Mutations in a minibinder against UPF0225 protein IPG46_13090

The target was the bacterial UPF0225 protein IPG46_13090.

Target sequence: MSSAGTGRGVIRPATAATCPCESGVAYSRCCRAYHLGTANAPTAGALMRSRYTAYVKRLAPYLHRTWHPDTRPNRLELDASPRWRGLTIIRSELGGADDETGVVEFVARYDGGALHETSDFVRLGSDDRRWVYLRAQPK

Starting binder sequence: GPVTLADVLALFRLFLAGDRERADAILRRFSKAELRRVLELMGRAAGAPELDTELYAMILDQDEDDDEDEEAEPVYAFMQRIGRDKAREVVAQ

Backbone model:
């Protein structure tokens, strides 16, 4: 039986000089602080970018921590997720430092397609008031 | 060499003292696999949820975007998340 269908020949990029979220800077200077929890994402847009990067890097615990408890799935199945190839922010509505809610419309590209989503974000917690993902708006 | 509880306690003491330079000196001697063991032992010593420890280990295991100077950042971030009060409890035994 042929072994041609395995991951043979898949080459990880020799360098990944910039964060997957397309910010233009290294992961260690962009989303990693949010993933490590040494800083909270300051806007809904920054949170969205950090969650996209967490999908790329398969960081299920971060996705769990930044998902509103009322809407979070019981189990996050990242094994079925596509290989993400890029992110474009179409627009943001609210989601700034003084806002309690935010909306981010984006396109996340993968091999063979794209996810176009408009997502709701809200503040969670009484002390740190961190941004979390609430839900995808219906199309 | 093997990571010990004594190494973990020393790192927590240095965290409490704010002595990043000496903590760096200890951590620079460890391989990535040993740094994972440091996180694991710290989590056990602090009674931290396994989910939290897992995240830091996963970030440590990322082999792209990291340079040598930043390899130990997940260890420092974990101690910061644990917090000074818990670190004091750990070192006081």
């Amino acid at each position: 039986m042929s072994s041609a269908g395995t991951g043979r020949g898949v080459i990880r990029p020799a360098t990944a000089a910039t964060c997957p979220c397309e910010s233009g800077v290294a992961y260690s200077r962009c989303c990693r602080a949010y993933h490590l929890g040494t800083a909270n994402a300051p806007t809904a847009g920054a949170l969205m970018r950090s969650r996209y990067t967490a999908y790329v890097k398969r960081l299920a615990p971060y996705l769990h921590r930044t998902w509103h408890p009322d809407t979070r799935p019981n189990r996050l199945e990242l094994d079925a997720s596509p290989r993400w190839r890029g992110l474009t922010i179409i627009r943001s509505e609210l989601g700034g430092a003084d806002d309690e809610t935010g909306v981010v419309e984006f396109v996340a590209r993968y091999d063979g397609g794209a996810l176009h989503e408009t997502s709701d974000f809200v503040r969670l917690g009484s002390d740190d008031r961190r941004w979390v993902y609430l839900r995808a708006q219906p199309k | 060499g093997p990571v010990t509880l004594a190494d973990v306690l020393a790192l927590f003491r240095l965290f409490l003292a704010g002595d990043r330079e000496r903590a760096d000196a200890i951590l620079r001697r460890f391989s990535k696999a040993e740094l994972r063991r440091v996180l694991e032992l710290m989590g056990r010593a602090a009674g931290a949820p396994e989910l939290d420890t897992e995240l830091y280990a996963m970030i440590l295991d990322q082999d792209e975007d990291d340079d040598e100077d930043e390899e130990a950042e997940p260890v420092y971030a974990f101690m910061q998340r644990i917090g000074r009060d818990k670190a004091r409890e750990v070192v006081a035994q």

All structures and binding changes described here are computational predictions, not experimental observations.

The first variant carried E54R/I59W/P74L. In the starting binder, which served as the first lead, Glu54 grazed target Pro61, Ile59 nestled among target Arg32, His35, Leu36 and Leu59, and Pro74 rested on Leu36. The binder with these mutations was predicted to underperform the start by a wide margin. It had no reliable bound position. Tryptophan may have been too large for the space around Ile59, but its effect was not separated from the others.

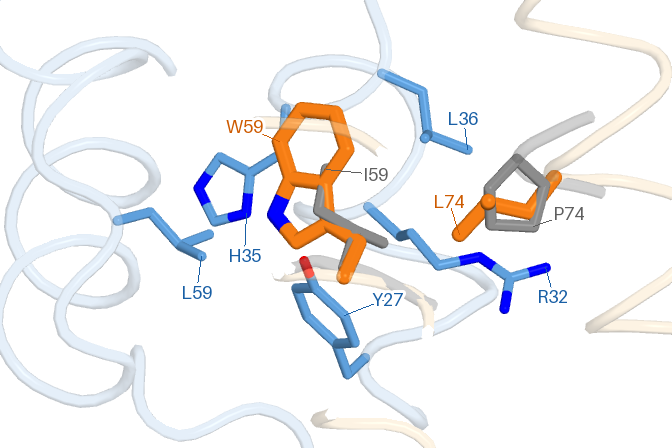
I59W and P74L laid onto the earlier pose near target Arg32, His35, Leu36 and Leu59, with old side chains gray, new ones orange and target residues blue. Each close-up shows one of several predicted models, with close polar atoms joined by dashes; the text goes by what most predictions agree on, which may be fewer bonds.

Q62D changed a glutamine in binder helix 4 that lay against target Lys57. When it was introduced, the modelled complex was much weaker. The binder could no longer be placed with confidence. A nearby lysine was apparently not enough to favor an acid here, perhaps because aspartate lacks glutamine's reach and its hydrogen-bond donor.

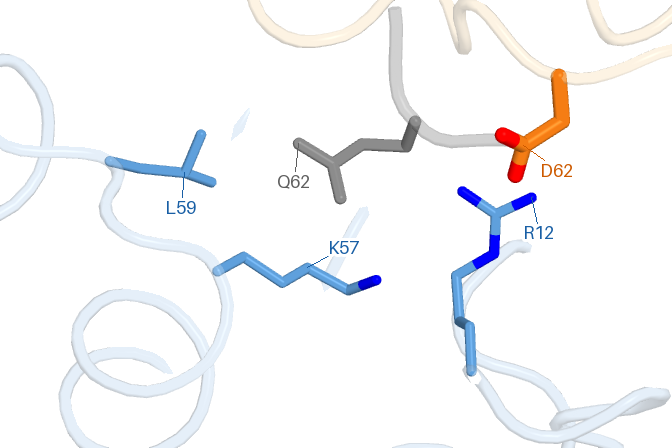
Q62D laid onto the earlier pose, with target Arg12, Lys57 and Leu59.

E73Y replaced a glutamate in binder helix 5 that lightly touched target Arg32 and Leu36. Introduced into the starting binder, it was a large setback for predicted binding. No dependable pose emerged, so poor accommodation of the bulky ring is only a possible explanation.

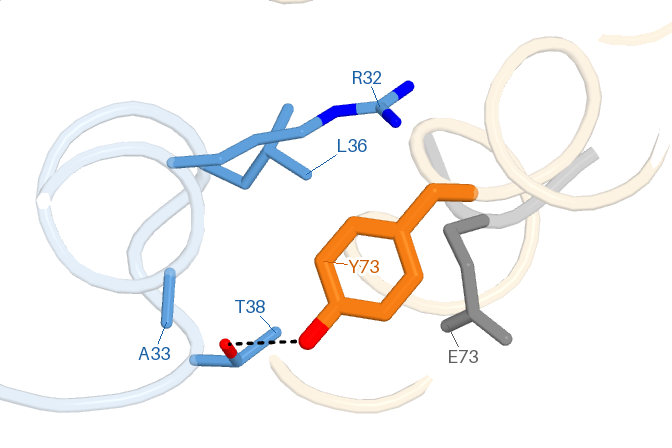
E73Y with target Arg32, Ala33, Leu36 and Thr38.

D65I altered the binder loop between helices 4 and 5, where Asp65 brushed target Ser28. The binder with D65I was predicted to outbind the start and became the current lead. Ile65 settled against target Arg32, while binder Glu70 lost its salt bridge to that arginine. The carbon stem of arginine offers a nonpolar surface, which plausibly suited isoleucine in this pose.

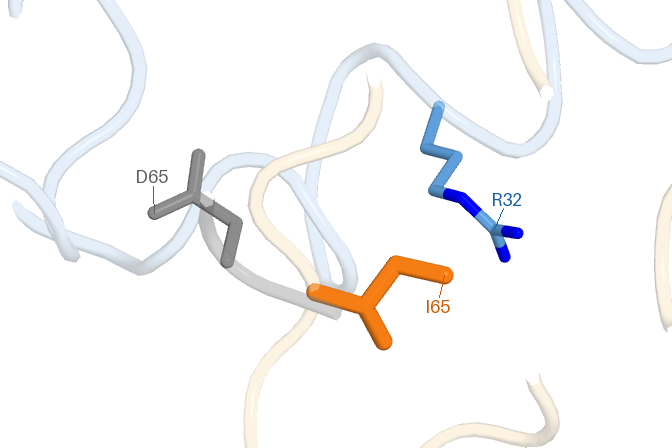
D65I beside target Arg32, with the old binder laid onto the new pose.

D69L/E70D/P74A changed helix 5 of this lead. Asp69 had no lasting contact, Glu70 skimmed target Arg32, and Pro74 sat on target Leu36. With these mutations, the computed complex was far weaker. Leu69 reached Arg32, but Asp70 and Ala74 held no steady contact and the binder shifted. Binder Asp63 lost its packing and salt bridge with Arg32, and binder Leu51 left target Pro61. The new contact apparently could not offset losses spread across the interface.

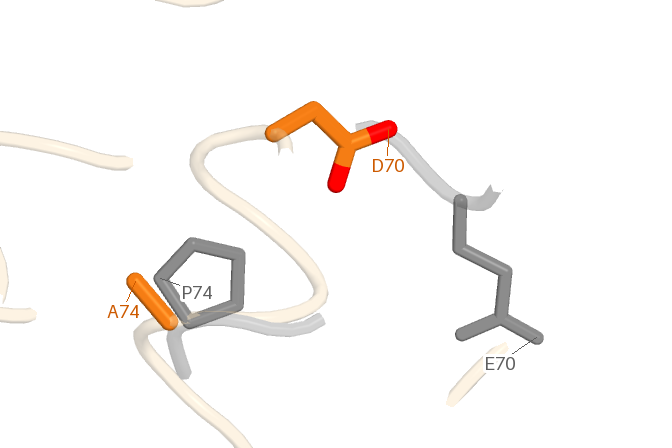
E70D and P74A, with the old binder laid onto the new pose.

E70A on its own trimmed the binder glutamate that skimmed target Arg32. In the current lead, it was a severe setback for predicted binding. The pose moved, and the backbone of Ala70 formed a hydrogen bond to Arg32. The local contacts do not explain so large a penalty, although glutamate may have helped orient the binder toward the positive arginine.

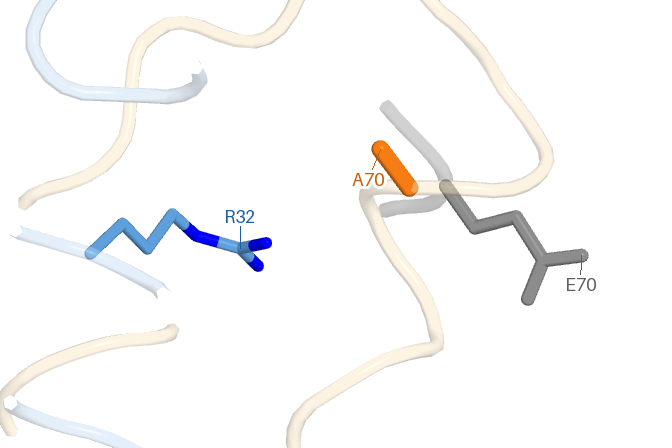
E70A beside target Arg32, with the old binder laid onto the new pose.

The next variant was M58W/E64W/E73Q. In the current lead, Met58 covered target Leu59 and Pro61, Glu64 in the loop just reached target Ala16, and Glu73 lay against target Leu36 and Arg32, forming a salt bridge with the latter. This binder was predicted to fall far short of the lead. Its placement was uncertain, and crowding by the tryptophans could not be distinguished from the loss of negative charge.

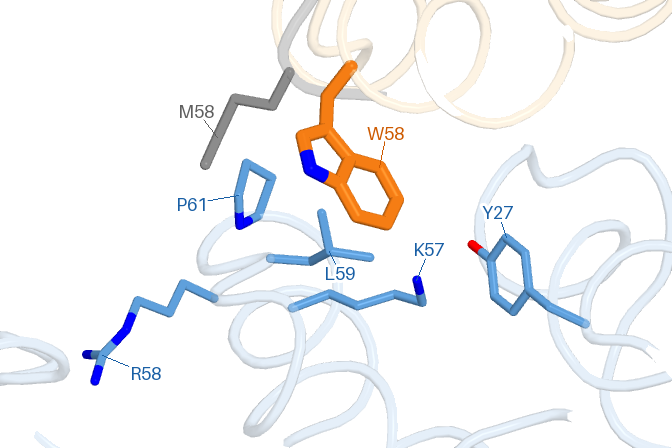
M58W with target Tyr27, Lys57, Arg58, Leu59 and Pro61.

Q62N/D66E shortened one binder side chain and lengthened another. Gln62 now only grazed target Lys57 and Leu59, and Asp66 in the loop had no stable partner. When the pair was introduced, the modelled complex was weaker. Asn62 kept a faint contact with Lys57, and Glu66 brushed target Ala14 and Thr15. Binder Leu51 and Leu55 came away from target His64 and Tyr62, respectively, suggesting that helix 4 sat less snugly.

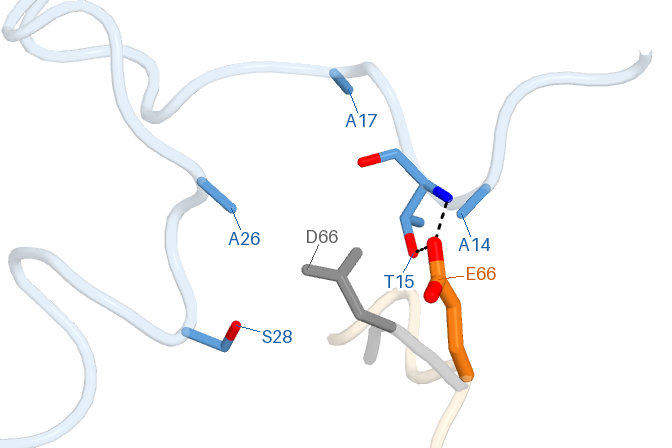
D66E with target Ala14, Thr15, Ala17, Ala26 and Ser28.

Q62M/A77E/R81L changed the same glutamine near target Lys57 and Leu59, along with two residues of binder helix 5. Ala77 rested on target Leu36, and Arg81 lay near the likewise positive target Arg65. Together the mutations were a major setback for predicted binding. No trustworthy pose was found. Any relief of repulsion may have been outweighed by placing a charge against Leu36 or removing the glutamine's amide.

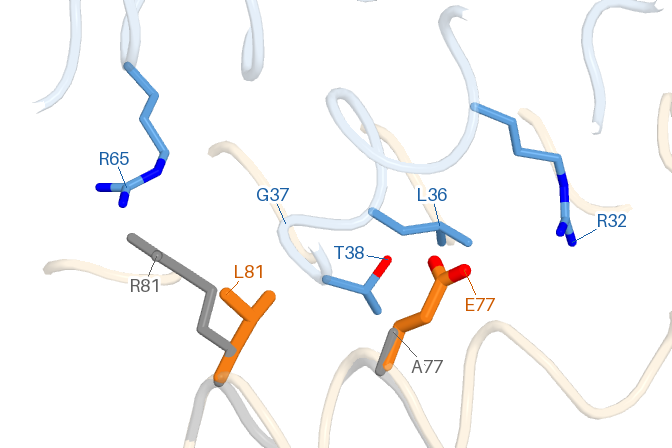
A77E and R81L laid onto the earlier pose, with target Arg32, Leu36, Gly37, Thr38 and Arg65.

L51I exchanged a leucine in binder helix 4, packed against target Pro61 and His64, for its isomer. The binder with L51I was predicted to underperform the current lead heavily. Ile51 retained only a glancing contact with Pro61, and binder Glu73 parted from target Leu36. Isoleucine branches next to the backbone, and that shape may have disturbed the seating of the helix.

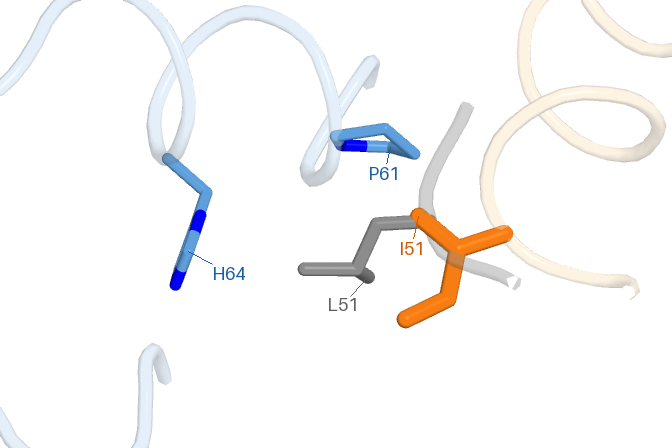
L51I with target Pro61 and His64.

E73Y/A77T replaced two binder residues lying on target Leu36, of which Glu73 also paired with target Arg32. Once both mutations were made, the computed complex was much weaker. Tyr73 still lay against Arg32 and Leu36, without the salt bridge, and Thr77 touched Leu36 and target Thr38. However, binder Pro74 lost Leu36 and binder Leu51 lost target His64. The larger side chains may have made their contacts at the expense of existing ones.

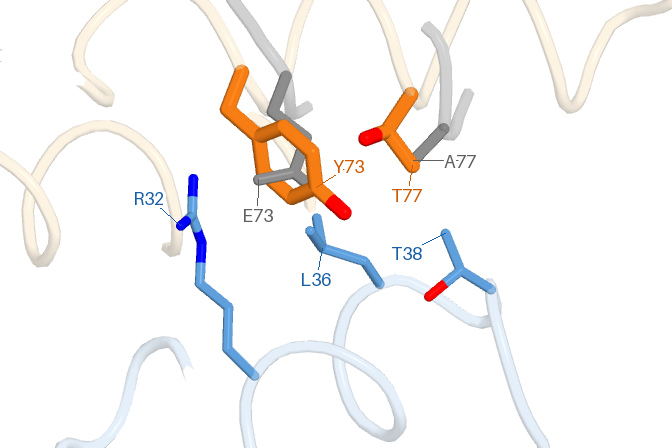
E73Y and A77T with target Arg32, Leu36 and Thr38.

L51Y/R81G changed the binder leucine on target Pro61 and His64 and the binder arginine near target Arg65. Introduced together, they were neutral for predicted binding and were not carried forward. Neither new residue held a steady contact. Binder Tyr56 lost its hydrogen bond to the backbone of target Leu36, while binder Asp63 gained packing against target Tyr27. That gain and the removal of charge repulsion may have balanced the losses.

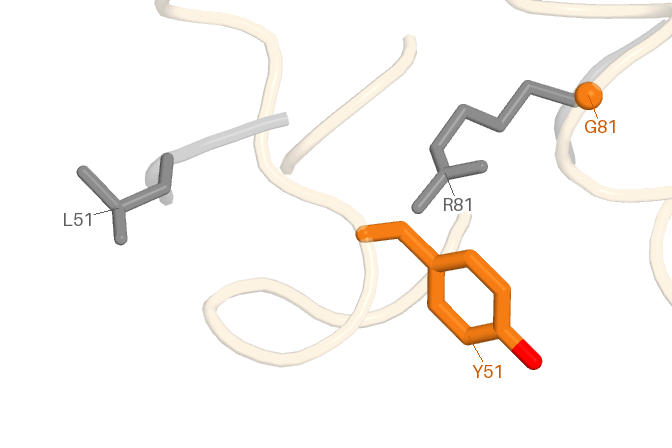
L51Y and R81G, with the old binder laid onto the new pose.

E70D, this time alone, shortened the binder glutamate at the edge of target Arg32 while keeping its charge. The resulting binder was predicted to trail the current lead by a long way. Asp70 still grazed Arg32, but binder Asp63 no longer packed against it. These small changes hardly account for the result, though they suggest that charge alone was insufficient at position 70.

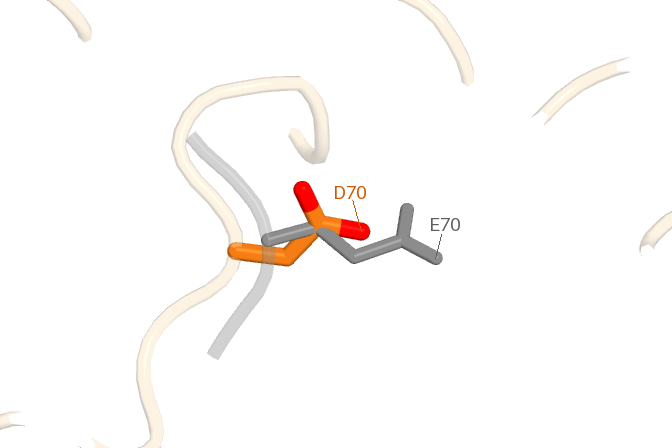
The E70D mutation in the binder.

L51E/E73S replaced binder Leu51, on target Pro61 and His64, and binder Glu73, which touched target Leu36 and paired with target Arg32. When these mutations were introduced, the modelled complex was tighter, and the variant, still carrying D65I, became the current lead. Glu51 formed a hydrogen bond to His64, whereas Ser73 had no lasting contact. Arg32 gained a hydrogen bond to the backbone of binder Ala72 and lost packing with binder Asp63. A polar partner for the histidine is a plausible source of the gain, but neither mutation was tested alone.

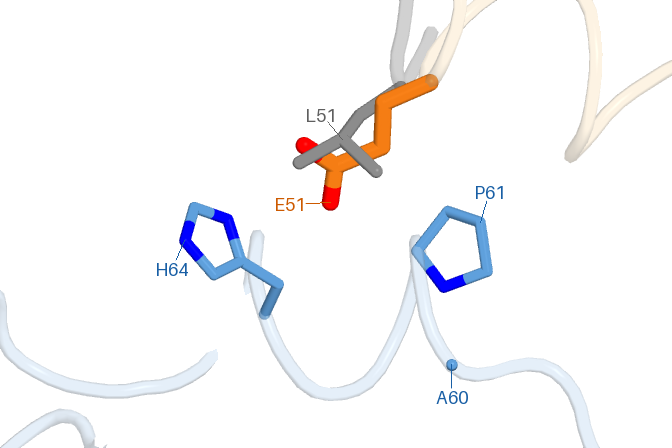
L51E with target Ala60, Pro61 and His64.

S73E/K86R restored the binder's Glu73 and exchanged a lysine in helix 6. Neither outgoing residue had a steady target contact. In the new lead, the pair was a neutral change for predicted binding and was not kept. Glu73 regained its salt bridge to target Arg32 and its contact with target Leu36, while Arg86 found no partner. The backbone hydrogen bond to Arg32 passed from binder Ala72 to Glu70. The salt bridge seemed to add little, as is common for ion pairs exposed to water.

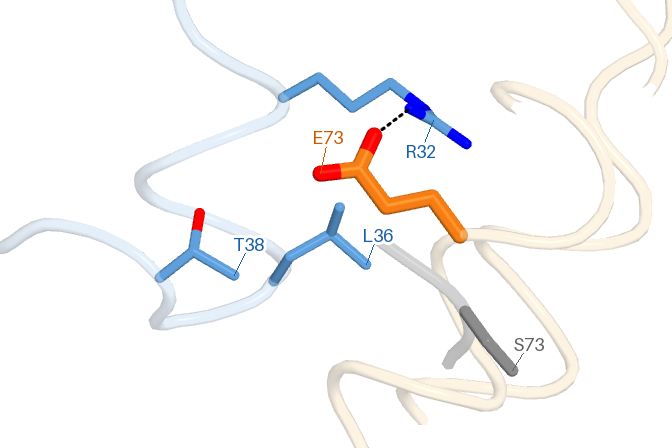
S73E with target Arg32, Leu36 and Thr38.

I59V/D63N/E71D made three conservative changes to the binder. Ile59 lay against target His35, Leu36 and Leu59, Asp63 formed a salt bridge with target Arg32, and Glu71 rested on target Ser28. This variant was predicted to underperform the current lead greatly. Val59 touched Arg32 and Leu36 but lost His35 and Leu59, Asn63 had no stable contact, and Asp71 merely brushed Arg32. Binder Gln62 traded its hydrogen bond to the backbone of target Lys57 for packing against that residue. Poorer nonpolar filling and the missing charge could both have contributed.

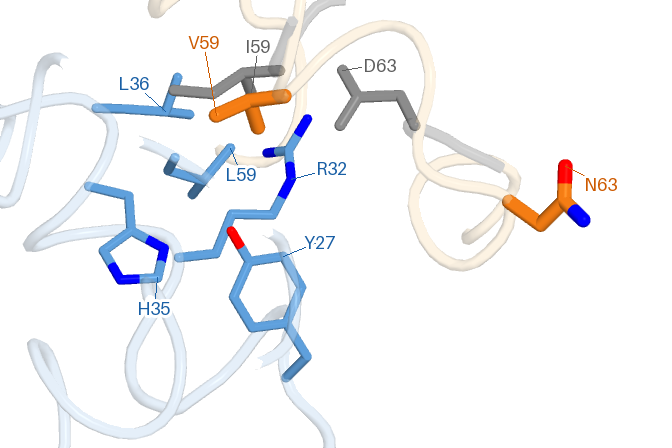
I59V and D63N with target Tyr27, Arg32, His35, Leu36 and Leu59.

I65D/S73E/P74T returned two binder positions to their starting residues and replaced the proline on target Leu36. By now neither Ile65 nor Ser73 held a steady target contact. With these mutations, the computed complex was tighter, and the variant became the current lead. Asp65 had no stable partner, while Glu73 again paired with target Arg32 and touched Leu36. Thr74 kept the Leu36 contact and added a hydrogen bond to Arg32, whose backbone partner on the binder again switched from Ala72 to Glu70. Threonine offers both a methyl group and a hydroxyl, which probably suited a site between leucine and arginine, although its effect was not isolated.

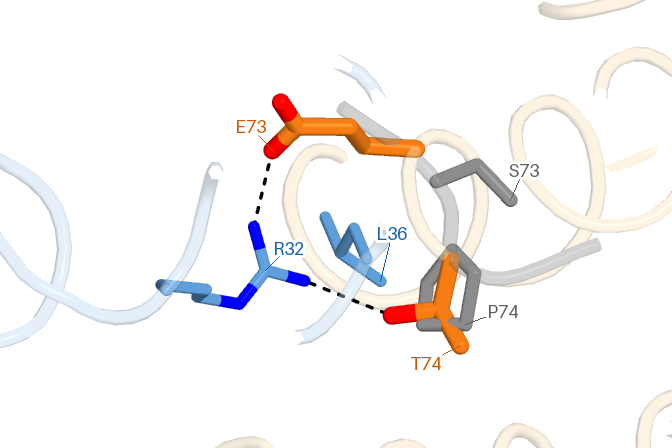
P74T and S73E with target Arg32 and Leu36.

This last variant was the best overall and was predicted to bind far better than the start. Because D65I and E73S had both been reversed, it differed from the starting binder only by L51E/P74T.

Final binder sequence: GPVTLADVLALFRLFLAGDRERADAILRRFSKAELRRVLELMGRAAGAPEEDTELYAMILDQDEDDDEDEEAETVYAFMQRIGRDKAREVVAQ

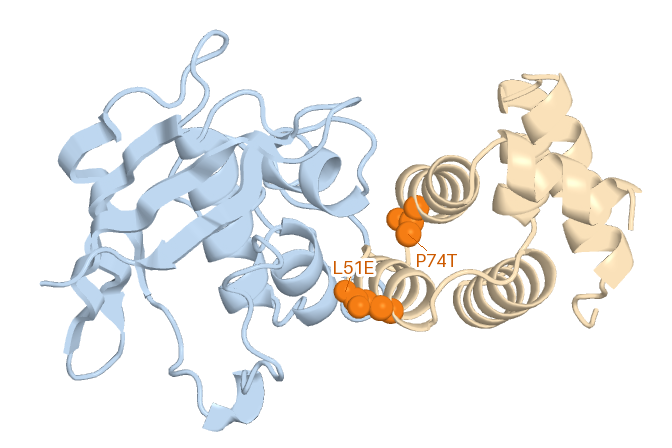
The whole final complex, with the target pale blue, the binder pale orange and the side chains that differ from the start as orange spheres.

The predictions favor a binder that covers target Leu36, Leu59 and Pro61 with nonpolar side chains of closely fitting size. Binder Leu55, Tyr56, Met58, Ile59 and Ala77 supplied that cover. Around it they favor hydrogen bonds, from binder Tyr56 and Gln62 to the backbones of target Leu36 and Lys57, and between binder Glu51 and target His64. Target Arg32 was the polar hub, best served by acids at binder positions 63 and 73, the backbone of Glu70, and a small hydroxyl-bearing residue at 74, although the acid at 73 appeared dispensable.

The predictions disfavor isoleucine at binder position 51, aspartate at 62, alanine or aspartate at 70, and tyrosine at 73, each of which was costly on its own. Tryptophan at 58 or 59, valine at 59, loss of the charge at 63 and larger residues at 77 also look best avoided, though these were seen only alongside other mutations. Chemical similarity offered little protection at this interface, where moving one branch or removing one methylene group was enough to weaken predicted binding sharply.